Mutating a nanobody against a Fusobacterium YwqK family antitoxin

The surface this nanobody covers on the Fusobacterium YwqK family antitoxin consists mostly of strands and adjoining loops, where aromatic and aliphatic side chains mix with a few charged ones. All structures and binding effects described here come from computation, and none has been measured.

Target sequence: MKKILCFFSLIFSFSFSQNIKLEESNGILLNKENKKPFTGTLKDGKDRQYFHKGRADGKWLSFYSNGKLKTIENWKDGKLDGKYIVYTEEGKKYMEIFYDKGIEDGHYKLFNLDGSPRIVGRFKNGKATGKWKRYN

Starting nanobody: EVQLQESGGGLVQAGGSLRLSCAASGRTLNLLIMGWFRQAPGKEREFVAEILWRVGIPYYADSVKGRFTISRDNAKNTVYLQMNSLKPEDTAVYYCAAETRGEPPYSYWGQGTQVTVSS

Computed backbone of the complex, before any changes:
Amino acid sequence: MKKILCFFSLIFSFSFSQNIKLEESNGILLNKENKKPFTGTLKDGKDRQYFHKGRADGKWLSFYSNGKLKTIENWKDGKLDGKYIVYTEEGKKYMEIFYDKGIEDGHYKLFNLDGSPRIVGRFKNGKATGKWKRYN
Amino acid sequence: EVQLQESGGGLVQAGGSLRLSCAASGRTLNLLIMGWFRQAPGKEREFVAEILWRVGIPYYADSVKGRFTISRDNAKNTVYLQMNSLKPEDTAVYYCAAETRGEPPYSYWGQGTQVTVSS
């Protein structure tokens, strides 16, 4: 199964995988047969992507081929909202970024692959705020 | 998904300056960090500088701090490395690299550009 890289790639790949015919129109995922906004979960193996009325919504999960969790994304009304987390294949967190309505807001943490801190800071409404630290 | 193209390398005398450029194309909306690394003959590749793409906060290796400046132009998807007060020890192939949301750190690399500093 192809990885889901963008909205257009998702539509084509998932249509073949799940026998659901989908298309994108103006940022909205539609059922191709009836042209209505899609509500439901697209599944590819353990990967899950929920849509509500054609927009990304809820918690999205992706997994490595070894079955371990790779990403957690939180969506609301088509925009990232809440934590965005990425793990290594060894299960260590290496990205944790907070979003509010698609804009960075809250902690911004990047880690080395061994789990040690690399860059730590904060955003407020998409602007850097407070101390930013890079570890070596 | 992201392609990187460096330019601006060359031969320069010690004490001189060069400016490197790296243009990113493809899925650039996911860019988190762009950076520069270098590798001298017979040595390990080493970090030079990086810039947080969204906010423009730069970080430098100690060996170049005060001499090199990284900057970016978001509209052109381009990162720059201004290298001043160059030393023979700065001689290396310089690589542009990019880190994107959802992928391992620094998953995309350019082909490299040679910088040679003569004494």

Numbering runs sequentially along each chain, with no antibody scheme. Target residues are always marked as such; the rest belong to the nanobody, whose binding loops are CDR1, CDR2 and CDR3. Each variant is built on and compared with the best design so far, initially the starting nanobody.

What happens with Arg54Leu/Tyr59Leu/Pro104Arg, spanning CDR2 and CDR3? Computed binding goes down. Originally, Arg54 forms a salt bridge with target Glu104, Tyr59 rests against target Arg134, and Pro104 grazes target Tyr94. Leucine cannot keep that salt bridge, but the variant has no reliable modelled placement, so the cause is uncertain.

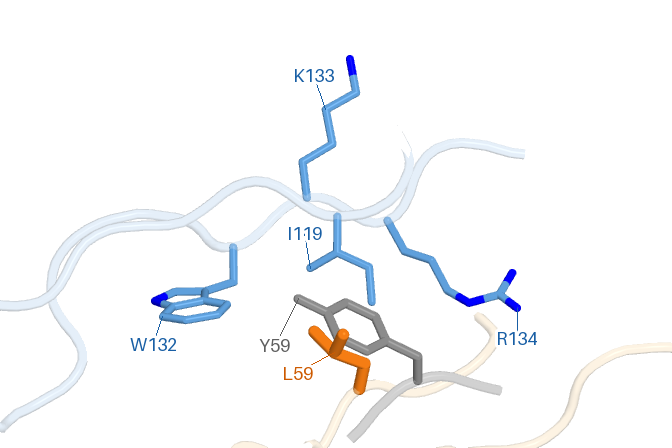
Tyr59Leu near target Trp132 and Arg134, with the old side chain gray, the new one orange and target residues blue. These views use one predicted model apiece and draw its polar contacts as dashes; a bond that most other predictions lack is treated as absent in the text.

How does Gly102Pro/Pro104Lys fare in CDR3? It ranks far lower and cannot be placed with confidence. The Gly102 backbone had hydrogen-bonded to target Tyr84. Moving proline's rigid ring from position 104 to 102 may distort the loop that presents this bond.

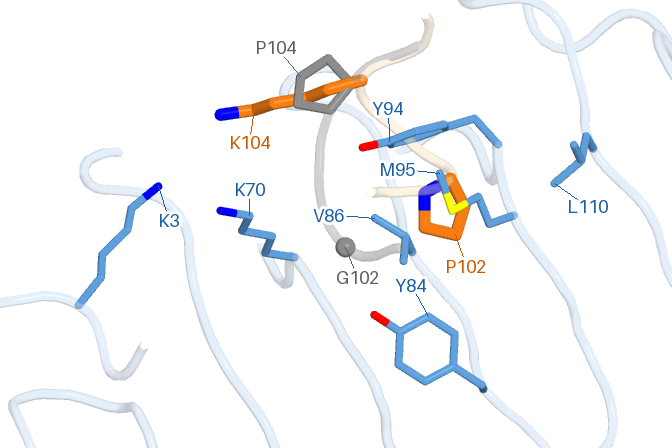
Gly102Pro/Pro104Lys laid onto the earlier pose, near target Tyr84 and Tyr94.

What does Arg27Tyr do in CDR1? It is predicted to be tolerated, without gain, and is not kept. Arginine lies against target Cys6, whereas tyrosine meets target Met1, Lys2 and Leu5 and hydrogen-bonds to the backbone there. New contacts need not mean a better design.

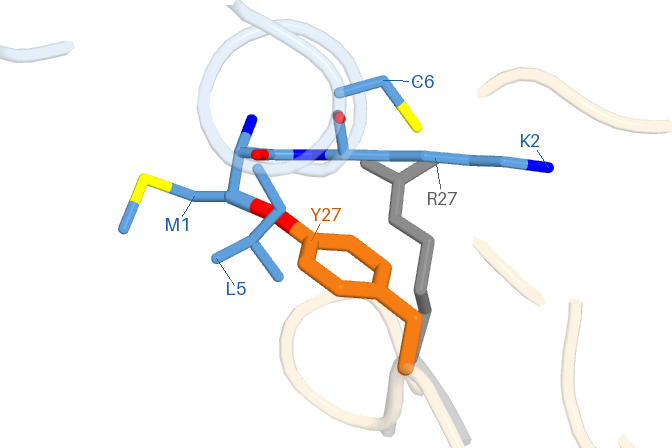
Arg27Tyr beside target Met1, Lys2, Leu5 and Cys6.

What follows from Glu50Pro/Val55Ile in CDR2? The predicted effect is strongly negative, leaving no trustworthy arrangement. Glu50 had paired with target Arg134, and Val55 had nestled against target Phe123 and Ala128. Proline removes a charge and constrains the backbone, though isoleucine's extra bulk could also contribute.

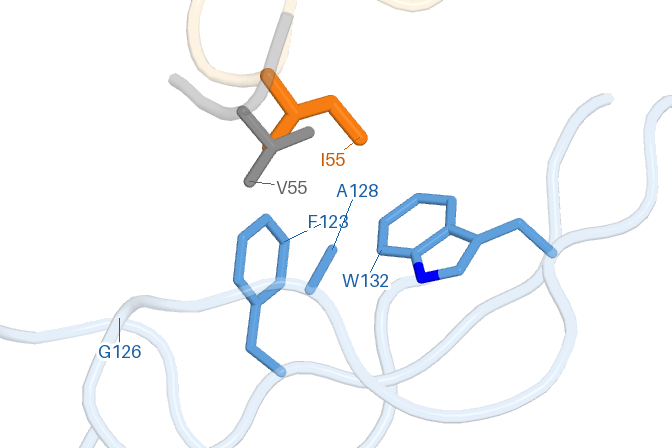
Val55Ile near target Phe123, Ala128 and Trp132.

Where does Leu32Asn, in CDR1, rank? About level, so leucine stays. Hydrophobic contact with target Met95 and Ile97 gives way to a hydrogen bond with target Tyr108. Meanwhile, Arg101 gains contact with target Met95 and a salt bridge to target Glu104, so gains and losses may cancel.

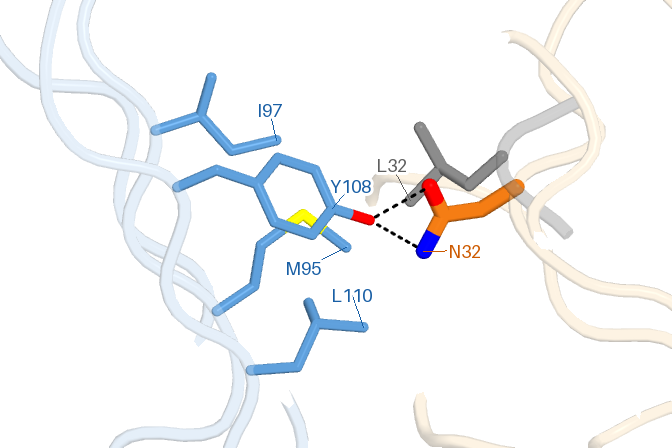
Leu32Asn among target Met95, Ile97 and Tyr108.

What comes of adding aromatic rings to CDR3 with Glu99Tyr/Thr100Trp/Gly102Phe? Computed binding goes down sharply, and the complex is unresolved. Before, Glu99 forms a salt bridge with target Arg118, Thr100 brushes target Met95, and Gly102 bonds to target Tyr84. Lost charge and crowding are both plausible causes.

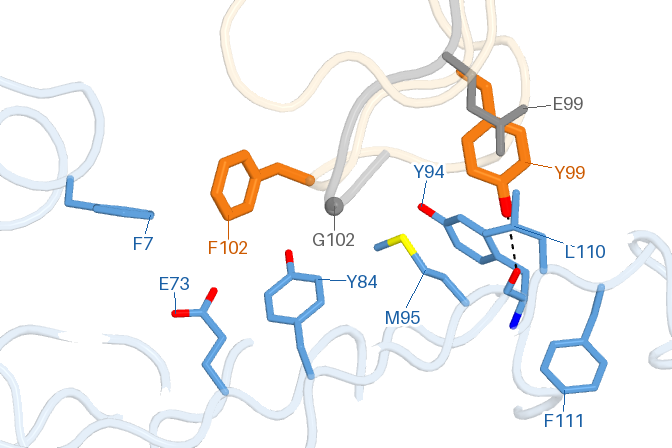
Gly102Phe and Glu99Tyr near target Tyr84, Tyr94 and Met95.

How does the CDR2 pair Val55Leu/Tyr59Pro perform? It is predicted to be severely damaging, with no dependable docking geometry. Proline cannot offer target Arg134 the flat face that tyrosine does, and leucine may fit less well than valine against target Phe123 and Ala128.

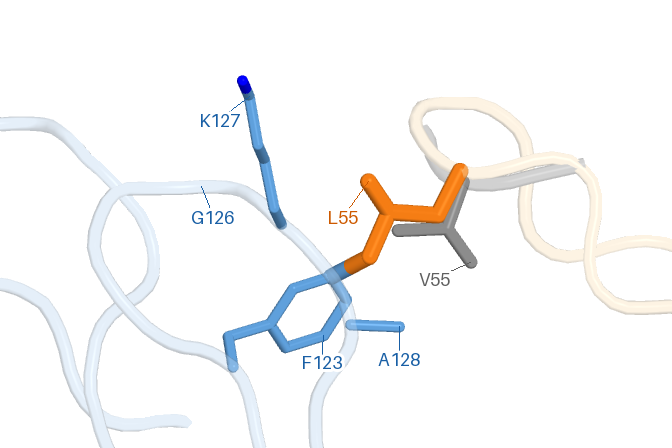
Val55Leu beside target Phe123 and Ala128.

What is the effect of Arg101Trp/Pro104Thr in CDR3? The modelled interface deteriorates. Tryptophan still meets target Tyr84 and adds target Val86, Met95 and Ile97, but lacks arginine's hydrogen bond to target Tyr99. Thr104 makes no lasting contact, and Leu32 loses target Ile97, although Glu99 gains a hydrogen bond to target Tyr94. The wider hydrophobic contact apparently fails to repay the losses.

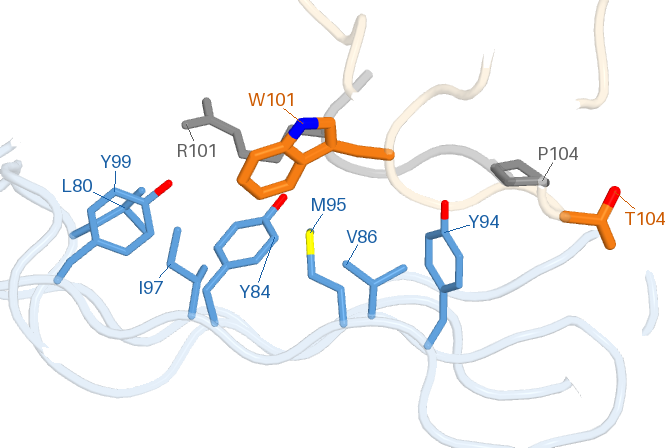
Arg101Trp/Pro104Thr near target Tyr84, Tyr94, Met95 and Tyr99.

What about Glu50Asn/Arg101Ser, across CDR2 and CDR3? This variant ranks far lower, and its position on the target is uncertain. Neutral asparagine cannot form Glu50's salt bridge with target Arg134, and serine is probably too short to replace Arg101 at target Tyr84 and Tyr99.

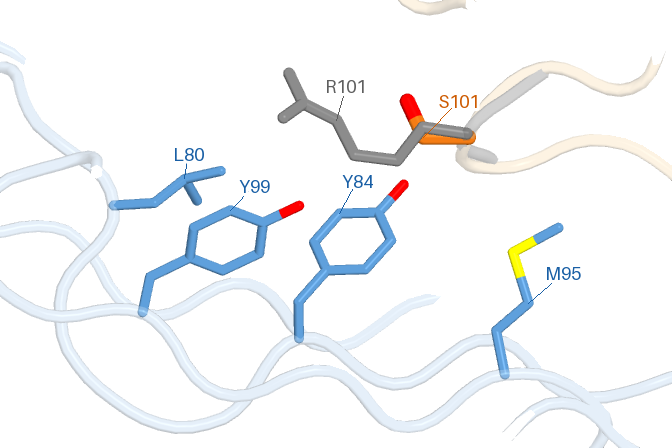
Arg101Ser laid onto the earlier pose, near target Tyr84 and Tyr99.

What does Leu52Ser do in CDR2? Computed binding goes up, making this the best design so far. Leucine had pressed against target Ile119 and Trp132, while serine only skims the former. Val55 now reaches target Trp132, Ile57 target Arg134, and Tyr59 target Asn136. The smaller residue may let its neighbours settle closer, even though Val55 leaves target Ala128 and Leu32 leaves target Ile97.

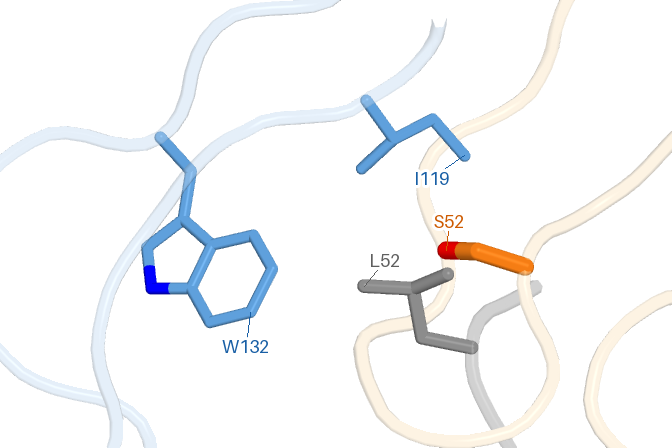
Leu52Ser beside target Ile119 and Trp132.

How does Leu32Tyr/Pro58Gly, in CDR1 and CDR2, compare? The predicted effect is negative. Tyrosine retains target Met95, adds target Ile97 and Tyr108, and hydrogen-bonds to target Tyr99, while glycine gives up proline's faint touch on target Arg134. These contacts do not explain the decline; a looser CDR2 backbone might.

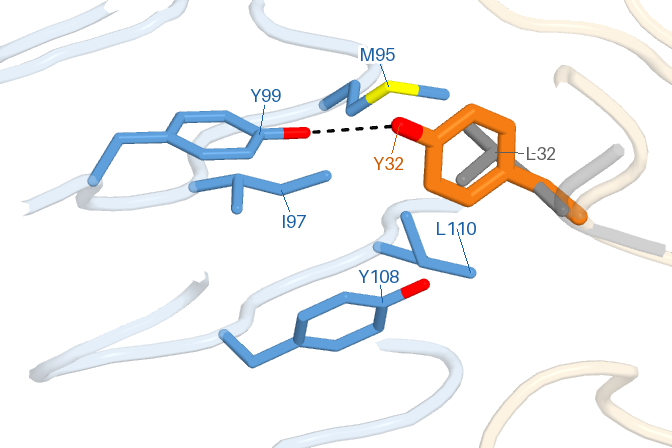
Leu32Tyr among target Met95, Ile97, Tyr99 and Tyr108.

What results from Glu50Asp/Val55Trp/Gly102Ile, in CDR2 and CDR3? It ranks far lower, and no convincing complex emerges. In the best design so far, Glu50 bridges target Arg118 and Arg134, which shorter aspartate may struggle to do. Tryptophan could crowd Val55's place at target Phe123 and Trp132, and isoleucine could strain the backbone beside target Tyr84.

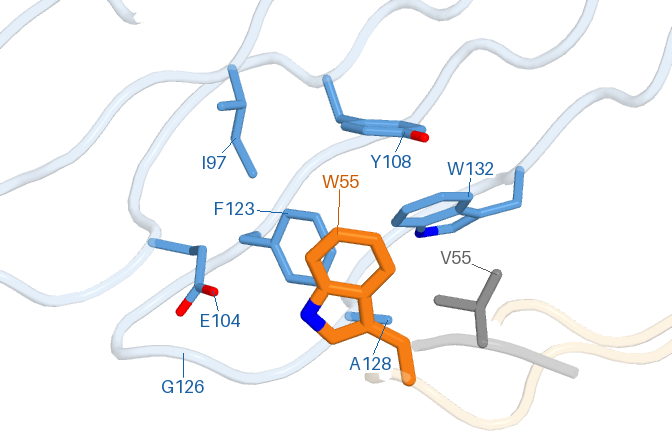
Val55Trp near target Phe123 and Trp132.

What happens with Glu103Gln/Pro104Ala/Pro105Tyr in CDR3? The modelled interface improves, and all three mutations are carried forward. Where Pro104 only grazed target Lys70, Ala104 sits against target Tyr94 and hydrogen-bonds to it through the backbone. Tyr105 keeps proline's contact with target Leu113 but not target Tyr94, position 103 remains marginal, and Leu32 regains target Ile97. Removing the prolines may let the loop fit better, though no mutation is tested alone.

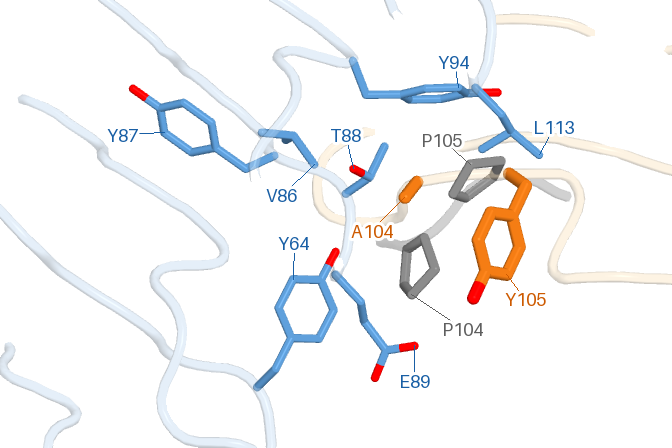
Pro105Tyr and Pro104Ala near target Tyr94 and Leu113.

Where does Arg54Asn/Ile57Phe/Tyr59Trp, all in CDR2, rank? Far lower. Asparagine loses arginine's salt bridge to target Glu104 and its hydrogen bond to the backbone of target Gly126. Phe57 still meets target Trp132, and Trp59 lies along target Lys133 and Arg134, but the nanobody shifts. Despite some new contacts, Gly102 loses target Tyr84 and Ile33 loses target Arg118, suggesting that changes in one loop can unsettle the others.

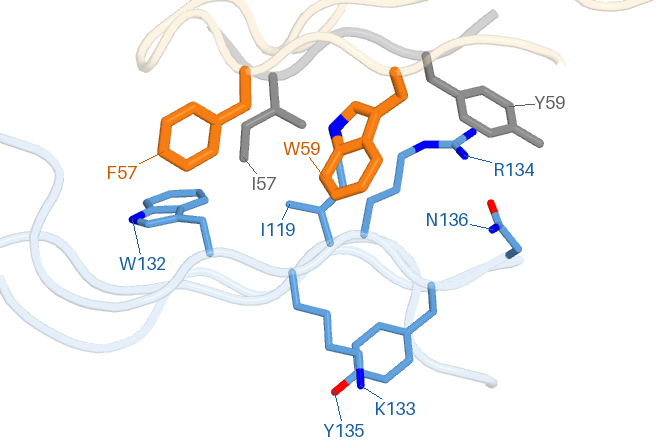
Tyr59Trp and Ile57Phe beside target Trp132, Lys133 and Arg134.

What does Tyr105Gly/Ser107Ala bring to CDR3? It is predicted to be advantageous and becomes the best design so far. Glycine trades tyrosine's contact with target Leu113 for a backbone hydrogen bond to target Tyr94, and the backbone bond to target Tyr84 passes from Gly102 to Arg101. Position 107 has no stable contact before or after, but could influence loop shape.

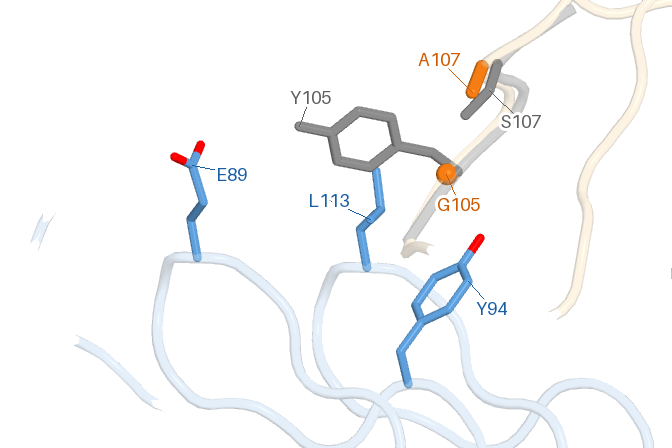
Tyr105Gly/Ser107Ala with target Glu89, Tyr94 and Leu113.

How does Leu29Phe fare in CDR1? Computed binding is essentially unchanged, and the mutation is dropped. Neither side chain engages the target consistently.

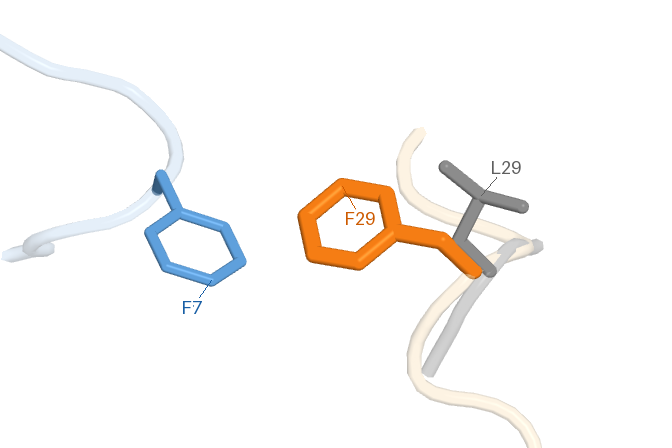
Leu29Phe with target Phe7.

And Leu29Phe/Tyr106Trp, which adds a CDR3 mutation? The predicted effect is neutral, so neither is kept. Phe29 now touches target Cys6, while tryptophan, like tyrosine, only brushes target Arg118. Both positions seem peripheral.

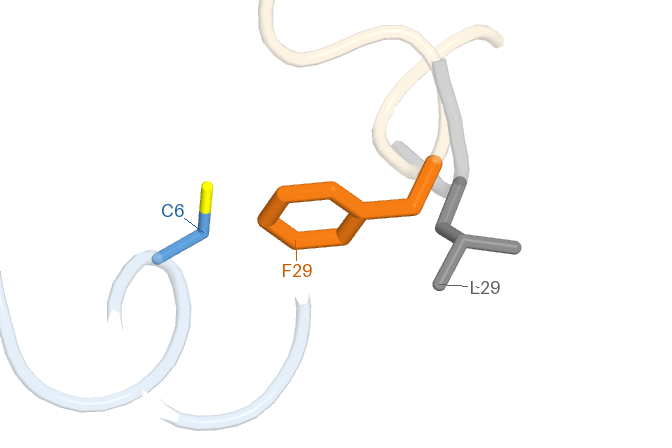
Leu29Phe beside target Cys6.

What follows from Glu99Tyr/Arg101Gly/Ala104Ser in CDR3? Computed binding goes down steeply, with no reliable placement. Beforehand, Glu99 engages target Tyr94 and Arg118, Arg101 holds target Tyr84 and Tyr99, and Ala104 rests on target Thr88 and Tyr94. Replacing all three probably dismantles much of this network.

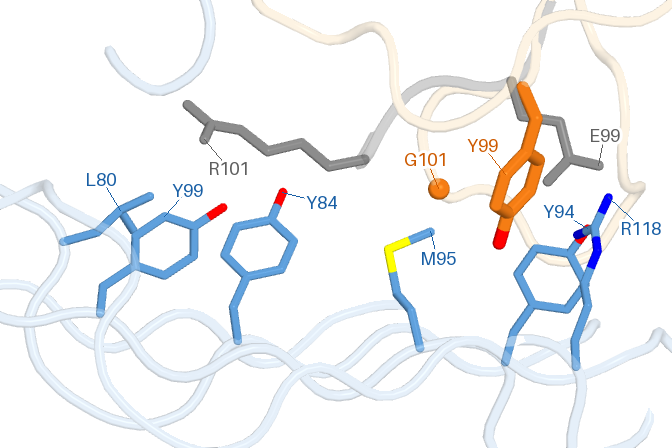
Arg101Gly and Glu99Tyr laid onto the earlier pose, near target Tyr84, Tyr94, Tyr99 and Arg118.

The best design overall carries Leu52Ser/Glu103Gln/Pro104Ala/Pro105Gly/Ser107Ala. It ranks far higher than the start, and its interface is predicted with confidence.

Final sequence: EVQLQESGGGLVQAGGSLRLSCAASGRTLNLLIMGWFRQAPGKEREFVAEISWRVGIPYYADSVKGRFTISRDNAKNTVYLQMNSLKPEDTAVYYCAAETRGQAGYAYWGQGTQVTVSS

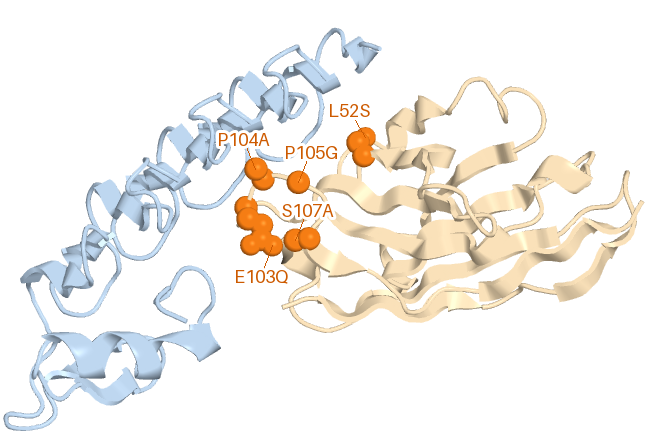
The final complex, with the target pale blue, the nanobody pale orange and side chains that differ from the start as orange spheres.

For this target, the predictions favor long charged side chains with matching partners: Glu50 at target Arg118 and Arg134, Arg54 at target Glu104, Glu99 at target Arg118 and Tyr94, and Arg101 at target Tyr84 and Tyr99. Moderately sized hydrophobic residues at 32, 33, 55 and 57 cover target Met95, Ile97, Leu110, Phe123 and Trp132, while Tyr59 lies against target Arg134. Small residues appear to help the loops fit, with Ser52 in CDR2, Gly102 in CDR3, and Ala104 and Gly105 against target Tyr94.

The predictions disfavor replacing those charged residues, introducing proline at 50 or 59, and enlarging 55 or 102, although all these warnings rest on combined mutations. Larger aromatic side chains at 29 and 106, or tyrosine at 27, bring no predicted gain.